The target is a HAD-superfamily hydrolase (subfamily IA, variant 3) from Tolumonas.

Target sequence: MNTSAGRKPLKAIFFDFDGTLVNSEPLHFQMWQQVLAAYGVGLTVEQYKEHYAGVPTTLNAEDMVRRFALPVPYNVISDAKKSLTRAVVASAGFPLMPAVRDILAHFSGHDLKLGIVTGAARRNVDVTLRVHALHDYFSVIVSGEDISRNKPAPDCYLLAMAQLGITPAECLTFEDTESGVRAAASAGVACLAVPTPMSAHHDFSTAEGVFASLQEASAWVDTTFLTGTK

Starting minibinder: MRRRRRRRMSDDEFSELFEDFIEKHFDDEDDRDNMSNLFKTIKEFDDLELVKSVIVIVFAFYGYSEEAEDDLLSIVEEDFEEE

The two are predicted to dock like this:
């Protein structure tokens, strides 16, 4: 039988880190709450979602000094946040998103390379993977230090594919934000979007699919690419 | 607060209290590993308020009990103070 259509065998699955493998935004919210509590400010989840979620530490500190009329320069706030973040991550890493351990074990049971493609600092990725004993699952880790242009530019995905010697048709990725979905699309990589409460309002129109959970997205991969494999 | 001593218990004293704390509150090997990492972190910092913030955050995200959290906070508060 000659068919002009067929899926290329899947060789690799990439994962974003923050919001996909790790539940980092609620941890950052708690750290900001602790920093601001020293100044009598009670940061609400609504304020965090609206103004601060996904925003770089320094920009948040600048806005917080203005918005809450803090009696210190912004660098005092940003330095306190960075110190607290370093201490918490060194102790516990970032907590995993639901089902991550099971999903990594599941895909590693196939003939697939797994990779992390993130703008996050390598040290935070490495410590988190070590705390959770997950480092050995990953054949490639592309982190913020490896690239000059962050998502939504495709640079991180292009580098990950180059390191594995694969084409866009041979891989897919999981992302939780529109900037990540756009980076994957720009690299020609099929992207499964799994939004979080912090990214629910994002534009996922360029994603291959949008799923309520990693488990649902993983099941879709199984039926779409892995049916008939052992 | 301003007169708070920077005194820490001897390493042996603190380690013993922390081991007793772990035995009291944690049976699971993963939870005990988490506490070992927290112990190393607590010892690296001379700032009581930072240490307390770390404890509060770590316990909240692992869902550990308020009783265990309060016990550990009491241990670290005593490590930084002398009567």
């Amino acid at each position: 039988m000659n068919t002009s259509a067929g899926r290329k065998p899947l060789k690799a699955i990439f994962f974003d880190f923050d919001g996909t493998l790790v539940n980092s935004e609620p941890l950052h919210f708690q750290m900001w709450q602790q920093v601001l509590a020293a100044y009598g400010v009670g940061l609400t989840v609504e304020q965090y979602k609206e103004h601060y979620a996904g925003v770089p530490t320094t920009l948040n500190a600048e806005d917080m000094v203005r918005r809450f009329a803090l009696p210190v320069p912004y660098n005092v706030i940003s330095d306190a946040k960075k110190s607290l973040t370093r201490a918490v991550v060194a102790s516990a890493g970032f907590p995993l998103m639901p089902a991550v351990r099971d999903i990594l074990a599941h895909f590693s049971g196939h003939d697939l390379k797994l990779g992390i493609v993130t703008g996050a600092a390598r040290r935070n990725v490495d410590v988190t993977l070590r705390v959770h004993a997950l480092h050995d699952y990953f054949s490639v880790i592309v982190s913020g230090e490896d690239i000059s242009r962050n998502k939504p530019a495709p640079d991180c995905y292009l580098l990950a594919m180059a390191q594995l010697g694969i084409t866009p048709a041979e891989c897919l990725t999981f992302e939780d934000t529109e900037s990540g979905v756009r980076a994957a699309a720009s690299a020609g990589v099929a992207c499964l979007a799994v939004p979080t409460p912090m990214s629910a309002h994002h534009d996922f129109s360029t994603a291959e699919g949008v799923f309520a959970s990693l488990q649902e997205a993983s099941a879709w991969v199984d039926t779409t690419f892995l049916t008939g494999t052992k | 607060m301003r007169r708070r001593r920077r005194r820490r218990m001897s390493d042996d004293e603190f380690s013993e209290l922390f081991e007793d704390f772990i035995e009291k509150h944690f049976d699971d090997e993963d939870d005990r590993d988490n506490m070992s990492n927290l112990f190393k972190t607590i010892k690296e910092f001379d700032d009581l308020e930072l240490v307390k913030s770390v404890i509060v955050i770590v316990f909240a995200f692992y869902g550990y009990s308020e009783e265990a959290e309060d016990d550990l906070l009491s241990i670290v508060e005593e490590d930084f103070e002398e009567e």

All structures and binding changes here are computed predictions, not measurements.

## Trial 1: Y62L

Y62L replaces a tyrosine on binder helix 3, whose contacts are unknown because the starting design cannot be placed reliably on the target. The variant is predicted to bind better and becomes the current lead. Leu62 only brushes target Val131, so the smaller, nonpolar side chain probably helps by fitting more easily than the phenol ring.

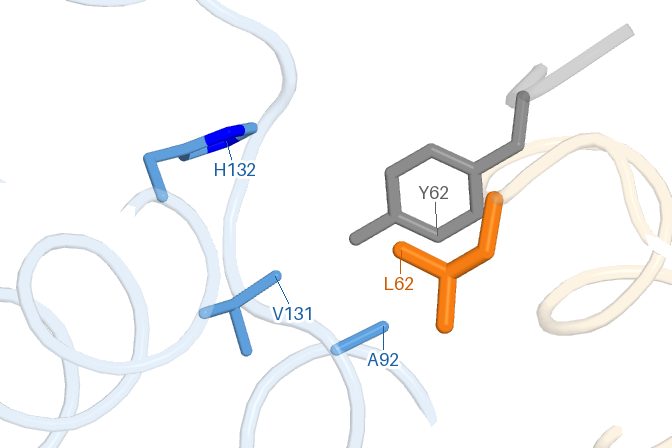
Y62L near target Ala92, Val131 and His132, with the old side chain gray, the new one orange and target residues blue. The close-ups each come from a single predicted structure, whose polar contacts are dashed; the text follows the consensus of the predictions, so the two can differ.

## Trial 2: R8N/T41A/L50I

In the binder, loop residue Arg8 has no lasting contact, Thr41 on helix 2 rests on target Ala87 and Ser91, and Leu50 on helix 3 meets target Ser83 and Leu84. With R8N/T41A/L50I, the design is predicted to bind far worse. It has no dependable placement, leaving no contacts to explain the loss or single out a mutation.

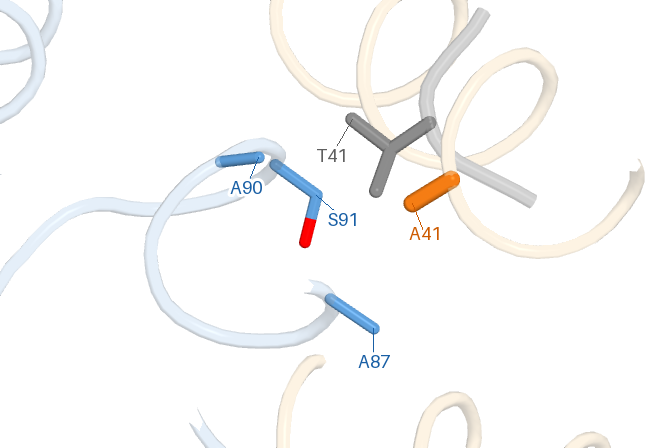
T41A beside target Ala87, Ala90 and Ser91.

## Trial 3: N34V/S53A/F61M

Binder Asn34 on helix 2 grazes target Val131. On helix 3, Ser53 touches target Leu84, and Phe61 covers target Ala92, Phe94 and Pro95. N34V/S53A/F61M is predicted to bind better and is carried forward.

Val34 now sits against target Val131, Ala53 adds target Gln34, and Met61 trades target Phe94 for Leu27. Binder Val54 also gains target Val88. Replacing two polar side chains plausibly suits this largely hydrophobic surface, though the three mutations share the credit.

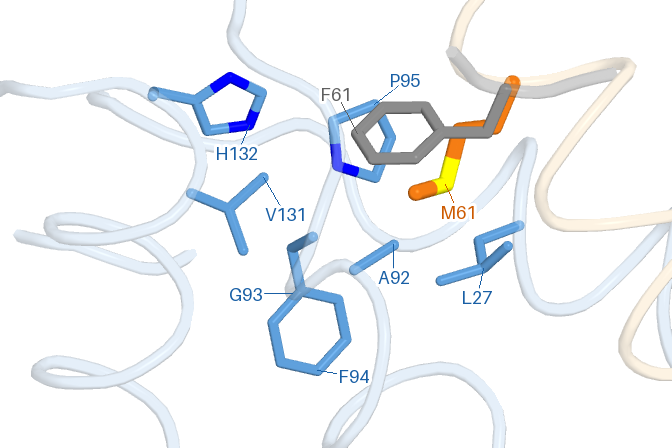
F61M among target Leu27, Ala92, Phe94 and Pro95.

## Trial 4: E29P/E49L

E29P/E49L removes glutamates from binder helices 2 and 3, neither in steady contact with the target. The pair is predicted to bind worse. The binder docks differently, with Leu49 against target Leu159 and Pro29 making no lasting contact. An exposed leucine may favor a competing placement, or proline may disturb helix 2.

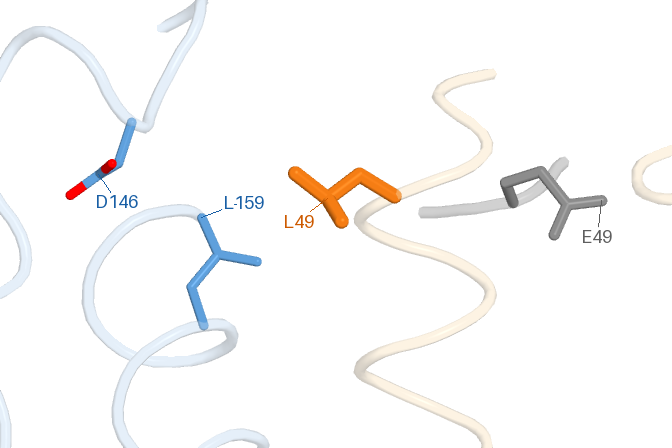
E49L near target Asp146 and Leu159, with the old binder superimposed on the new pose.

## Trial 5: L38Y/F45H

L38Y/F45H changes binder Leu38 on helix 2, which skims target Ser91, and loop residue Phe45, which lies on target Ala87. The result is predicted to bind much worse, and no reliable complex emerges. Tyrosine may crowd the space between the binder's helices, while polar histidine may be a poor partner for an alanine methyl group.

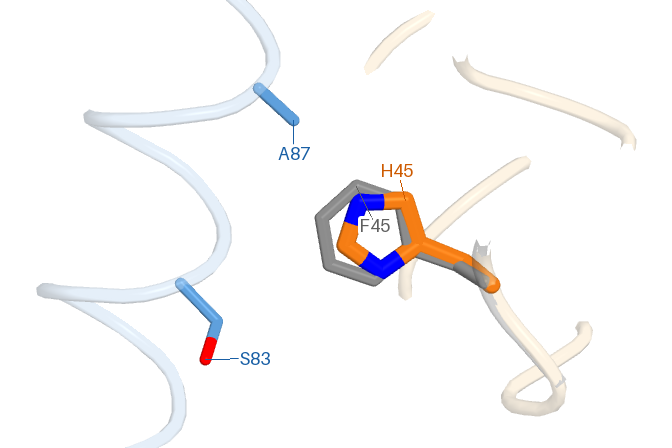
F45H near target Ser83 and Ala87, with the variant superimposed on the earlier pose.

## Trial 6: R3K/R5K/R8K/M61Q

R3K/R5K/R8K/M61Q alters three binder loop arginines without stable contacts, plus Met61, which lies against target Leu27, Ala92 and Pro95. This design is predicted to bind worse. Gln61 keeps only target Leu27, and binder Leu50 loses target Ser83, although binder Leu38 gains target Ser91. The lysines preserve the charge and stay unengaged, so the likelier cause is a polar amide in a nonpolar patch.

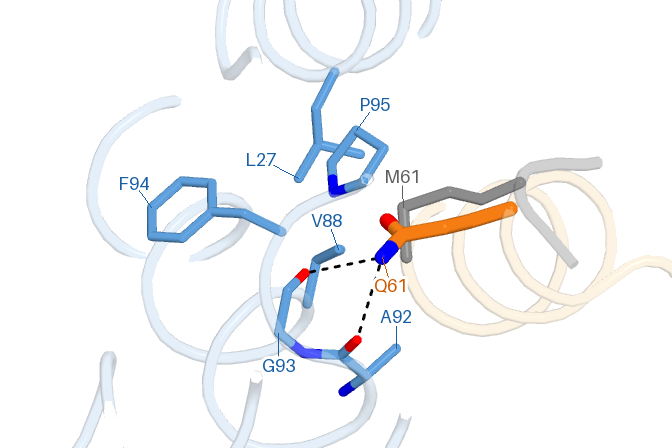
M61Q among target Leu27, Val88, Ala92 and Pro95.

## Trial 7: D30E/V54A

Binder Asp30 on helix 2 just reaches target Ala133, while Val54 on helix 3 presses on target Leu84, Ala87 and Val88. D30E/V54A is predicted to bind better, making it the current lead.

Glu30 lightly touches target Arg130, Val131 and Ala133, and Ala54 only skims its old partners. Target Ser91 gains binder Leu38 but loses a hydrogen bond from Thr41, and target Ser83 swaps binder Leu50 for Phe45. The smaller alanine may let the helices resettle, but the contacts do not clearly explain the gain.

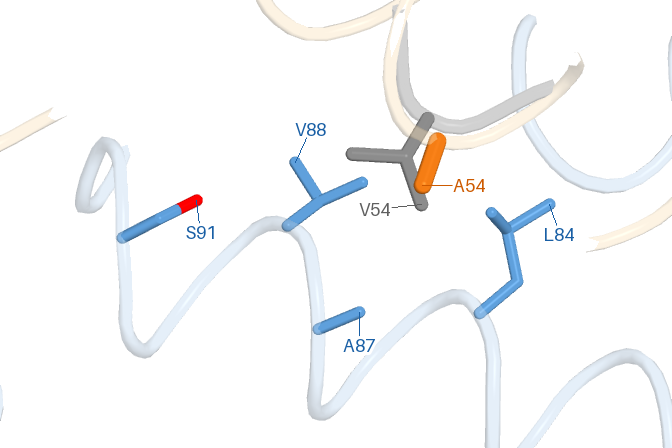
V54A facing target Leu84, Ala87, Val88 and Ser91.

## Trial 8: F45L/V56L

F45L/V56L replaces the binder's loop phenylalanine, now against target Ser83 and Ala87, and a helix 3 valine that grazes target Gln34. The variant is predicted to bind better, and both mutations stay. The leucines touch those same partners only lightly, and binder Leu50 loses target Leu84, so added contact is not the explanation. Leucine's greater helix propensity might help at position 56.

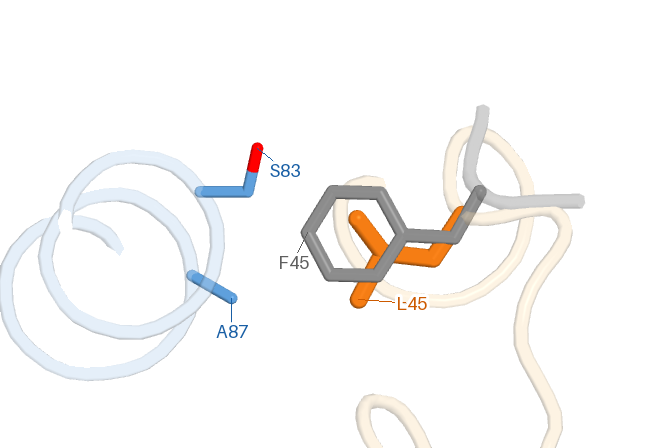
F45L beside target Ser83 and Ala87.

## Trial 9: F18V/E49L

Neither Phe18 on binder helix 1 nor Glu49 on helix 3 holds a contact with the target. F18V/E49L is predicted to bind far worse, with no trustworthy docking. Shrinking the phenylalanine could hollow out the binder's core, and Leu49 again replaces a charge with a potentially exposed hydrophobic group.

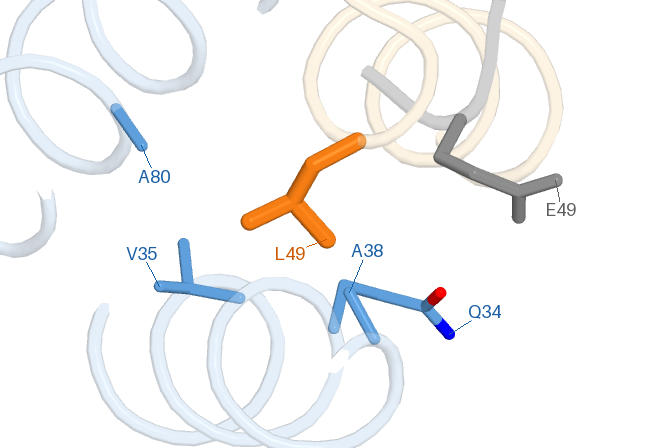
E49L near target Gln34, Val35, Ala38 and Ala80, with the variant superimposed on the earlier pose.

## Trial 10: E49L/Y64L

E49L/Y64L changes binder Glu49 and loop residue Tyr64, both without steady target partners. This pair is predicted to bind much worse and cannot be placed with confidence. Three losing variants now share E49L, which casts suspicion on it, although none tests it alone.

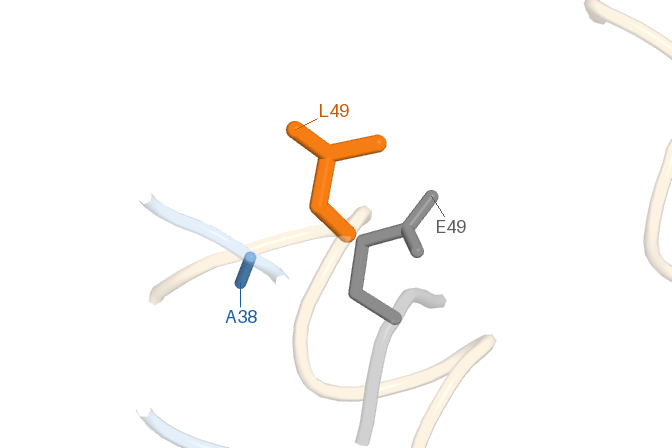
E49L near target Ala38.

## Trial 11: N37F/L62V

Binder Asn37 on helix 2 lies against target Ser91, and Leu62 at this stage brushes target Ala92. With N37F/L62V, the binder is predicted to bind far worse.

Yet Phe37 keeps target Ser91, Val62 meets target Val131, binder Met61 adds target Phe94, and binder Glu44 forms a salt bridge with target Arg86. These contacts do not account for the loss. A bulky ring beside a serine, or a β-branched valine in a helix, may carry a cost.

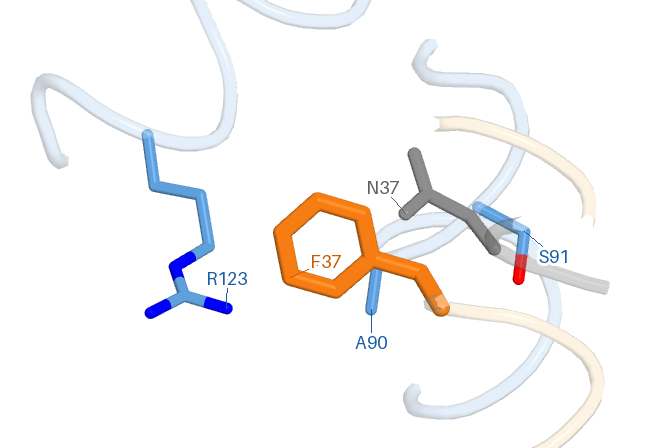
N37F near target Ala90, Ser91 and Arg123.

## Trial 12: S15E/E16A/T41A/L50I

Ser15 and Glu16 on binder helix 1 have no persistent contacts, while binder Thr41 touches target Ala87 and Leu50 touches target Ala80. S15E/E16A/T41A/L50I is predicted to bind better and takes over as the current lead.

Ala41 keeps target Ala87, Ile50 spans target Ala80, Ser83 and Leu84, and binder Asp33 gains a salt bridge to target Arg130. Isoleucine's shape seems to suit this stretch of helix. T41A and L50I also appear in the large loss of trial 2, so their effect may depend on the surrounding sequence, or the accompanying mutations may decide the outcome.

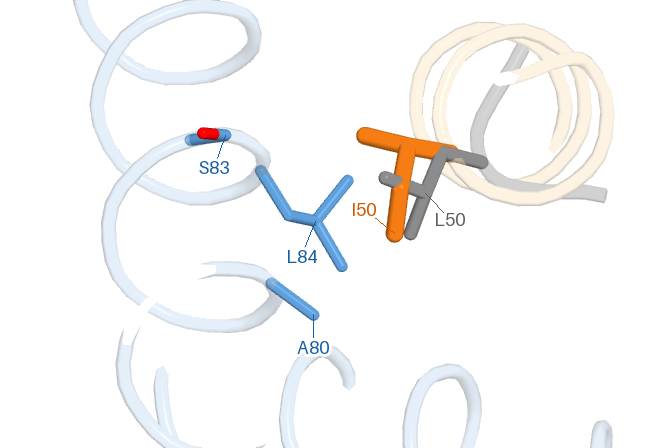
L50I against target Ala80, Ser83 and Leu84.

## Trial 13: V34L/L38S/L45F/L62M

V34L/L38S/L45F/L62M alters four nonpolar binder residues. Val34 grazes target Ser91 and Val131, Leu38 rests on that serine, Leu45 skims target Ser83 and Ala87, and Leu62 sits on target Val131. The combination is predicted to bind much worse and has no well-defined placement. Phe45 is tolerated in earlier leads, and L38S is the sharpest change in polarity, so lost hydrophobic packing at position 38 is a reasonable guess.

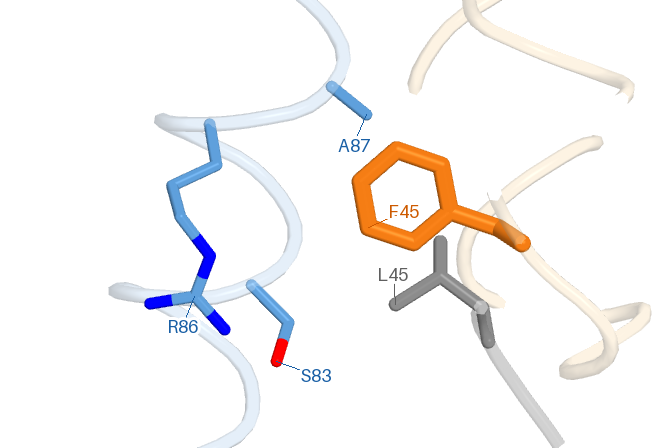
L45F near target Ser83, Arg86 and Ala87.

## Trial 14: D70Q

D70Q neutralizes an aspartate on binder helix 4 that has no regular target partner. The variant is predicted to bind about as well as the current lead and is not adopted. Gln70 is equally unengaged, suggesting that this charge matters little. Binder Met1 loses target Tyr39 at no evident cost.

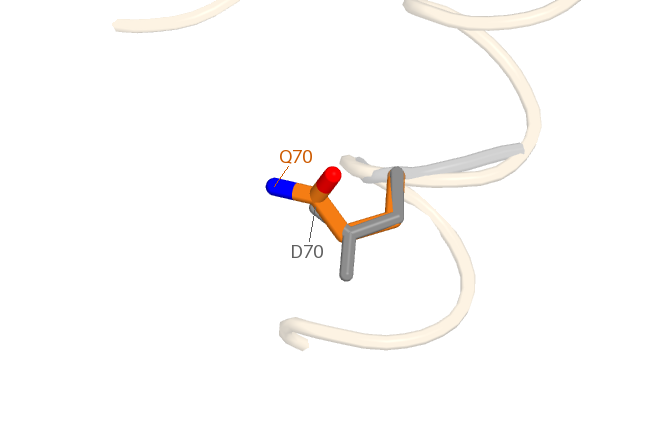
D70Q, with no target residue close enough to draw.

## Trial 15: F18V/V51M/A60Q

F18V/V51M/A60Q changes Phe18 on binder helix 1 and Val51 and Ala60 on helix 3, none of which steadily touches the target. It is predicted to bind far worse, and its position on the target becomes uncertain. Disturbed packing within the binder is a plausible cause, especially as F18V also features in trial 9.

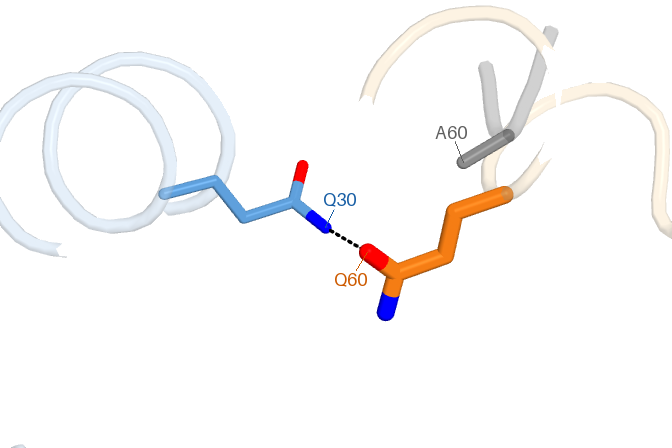
A60Q near target Gln30.

## Trial 16: A41G/I57T

Binder Ala41 rests on target Ala87, while Ile57 on helix 3 nestles among target Gln30, Met31, Gln34, Leu84 and Val88. A41G/I57T is predicted to bind much worse.

Gly41 hardly reaches its partner, and Thr57 retains only target Met31 and Val88. Binder Val34 gains a backbone hydrogen bond to target Ser91 and Leu62 gains target Ala92, without making up the loss. The smaller, polar threonine probably underfills a central pocket, and glycine may also loosen helix 2.

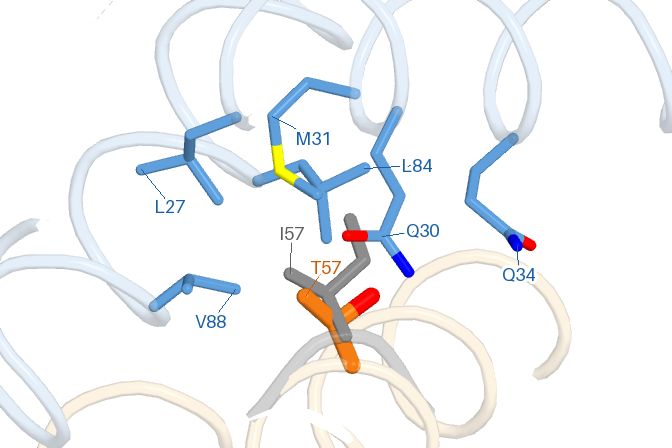
I57T among target Gln30, Met31, Gln34, Leu84 and Val88.

## Trial 17: D33Y/L38S/I50Q/V58Y

On binder helix 2, Asp33 pairs with target Arg130 and Leu38 meets target Ser91. On helix 3, Ile50 covers target Ala80, Ser83 and Leu84, and Val58 touches target Val88 and Ala92. After D33Y/L38S/I50Q/V58Y, the design is predicted to bind far worse, with no convincing bound arrangement. Removing the salt bridge, making two hydrophobic contacts polar and forcing a ring into a valine's space could each contribute.

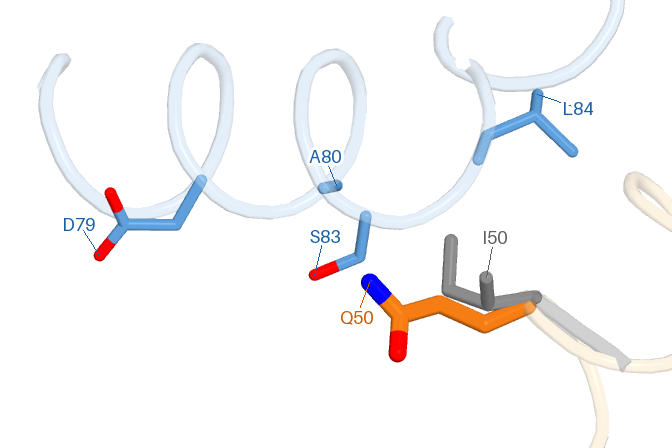
I50Q near target Ala80, Ser83 and Leu84, with the variant superimposed on the earlier pose.

## Trial 18: A41L/L56K/V58I

A41L/L56K/V58I changes binder Ala41, on target Ala87; Leu56, lightly against target Gln34; and Val58, on target Val88 and Ala92. The variant is predicted to bind worse.

All three keep their partners. Binder Asn37 gains a hydrogen bond to the backbone of target Ser91 and Met61 gains target Pro95, while binder Leu38 and Met1 lose target Ser91 and Tyr39, respectively. Extra bulk or the new charge may be unfavorable, but these mixed changes leave the cause open.

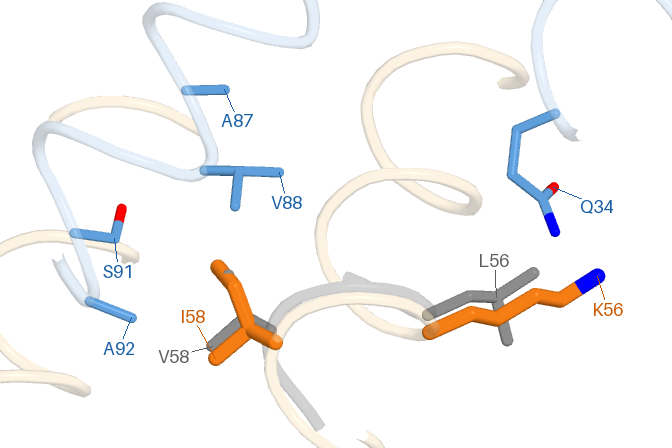
V58I and L56K near target Gln34, Val88 and Ala92.

## The final design

The best design comes from trial 12: MRRRRRRRMSDDEFEALFEDFIEKHFDDEEDRDVMSNLFKAIKELDDLEIVKAAILIVFAMLGYSEEAEDDLLSIVEEDFEEE

It carries S15E/E16A/D30E/N34V/T41A/F45L/L50I/S53A/V54A/V56L/F61M/Y62L, has a confidently modelled interface and is predicted to bind far better than the start.

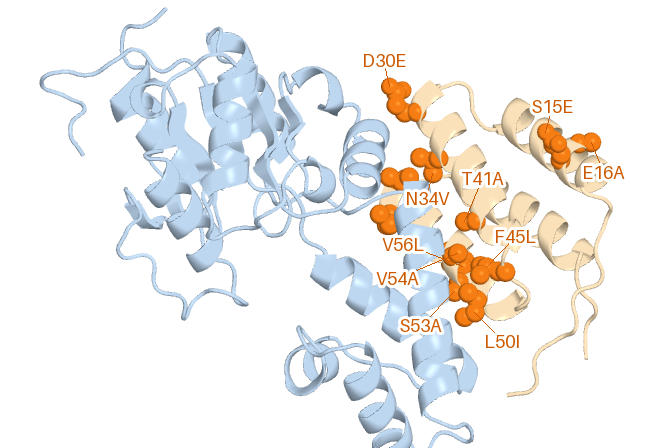
The final complex, with the target pale blue, the binder pale orange and side chains that differ from the start as orange spheres.

## What this target wants

The predictions favor an aliphatic face on binder helix 3. Ile57 is its center, reaching target Met31, Leu84 and Val88 and the nearby glutamines. Binder Ile50 lies along target Ala80, Ser83 and Leu84, Val58 on target Val88 and Ala92, Met61 on target Leu27 and Ala92, and Leu62 on target Val131. Small alanines suit binder positions 53 and 54. From helix 2, the favored arrangement puts Ala41 on target Ala87, Asn37 and Leu38 on target Ser91, and acidic Asp33 in a salt bridge with target Arg130.

The predictions disfavor variants with polar residues at binder positions 38, 50, 57 or 61, aromatic rings at 37, 38, 58 or 62, or glycine or leucine at 41. They also favor keeping binder Phe18 and Glu49, although neither steadily touches the target. Of the retained mutations only Y62L is tested alone, so most of these preferences are inferences from combinations.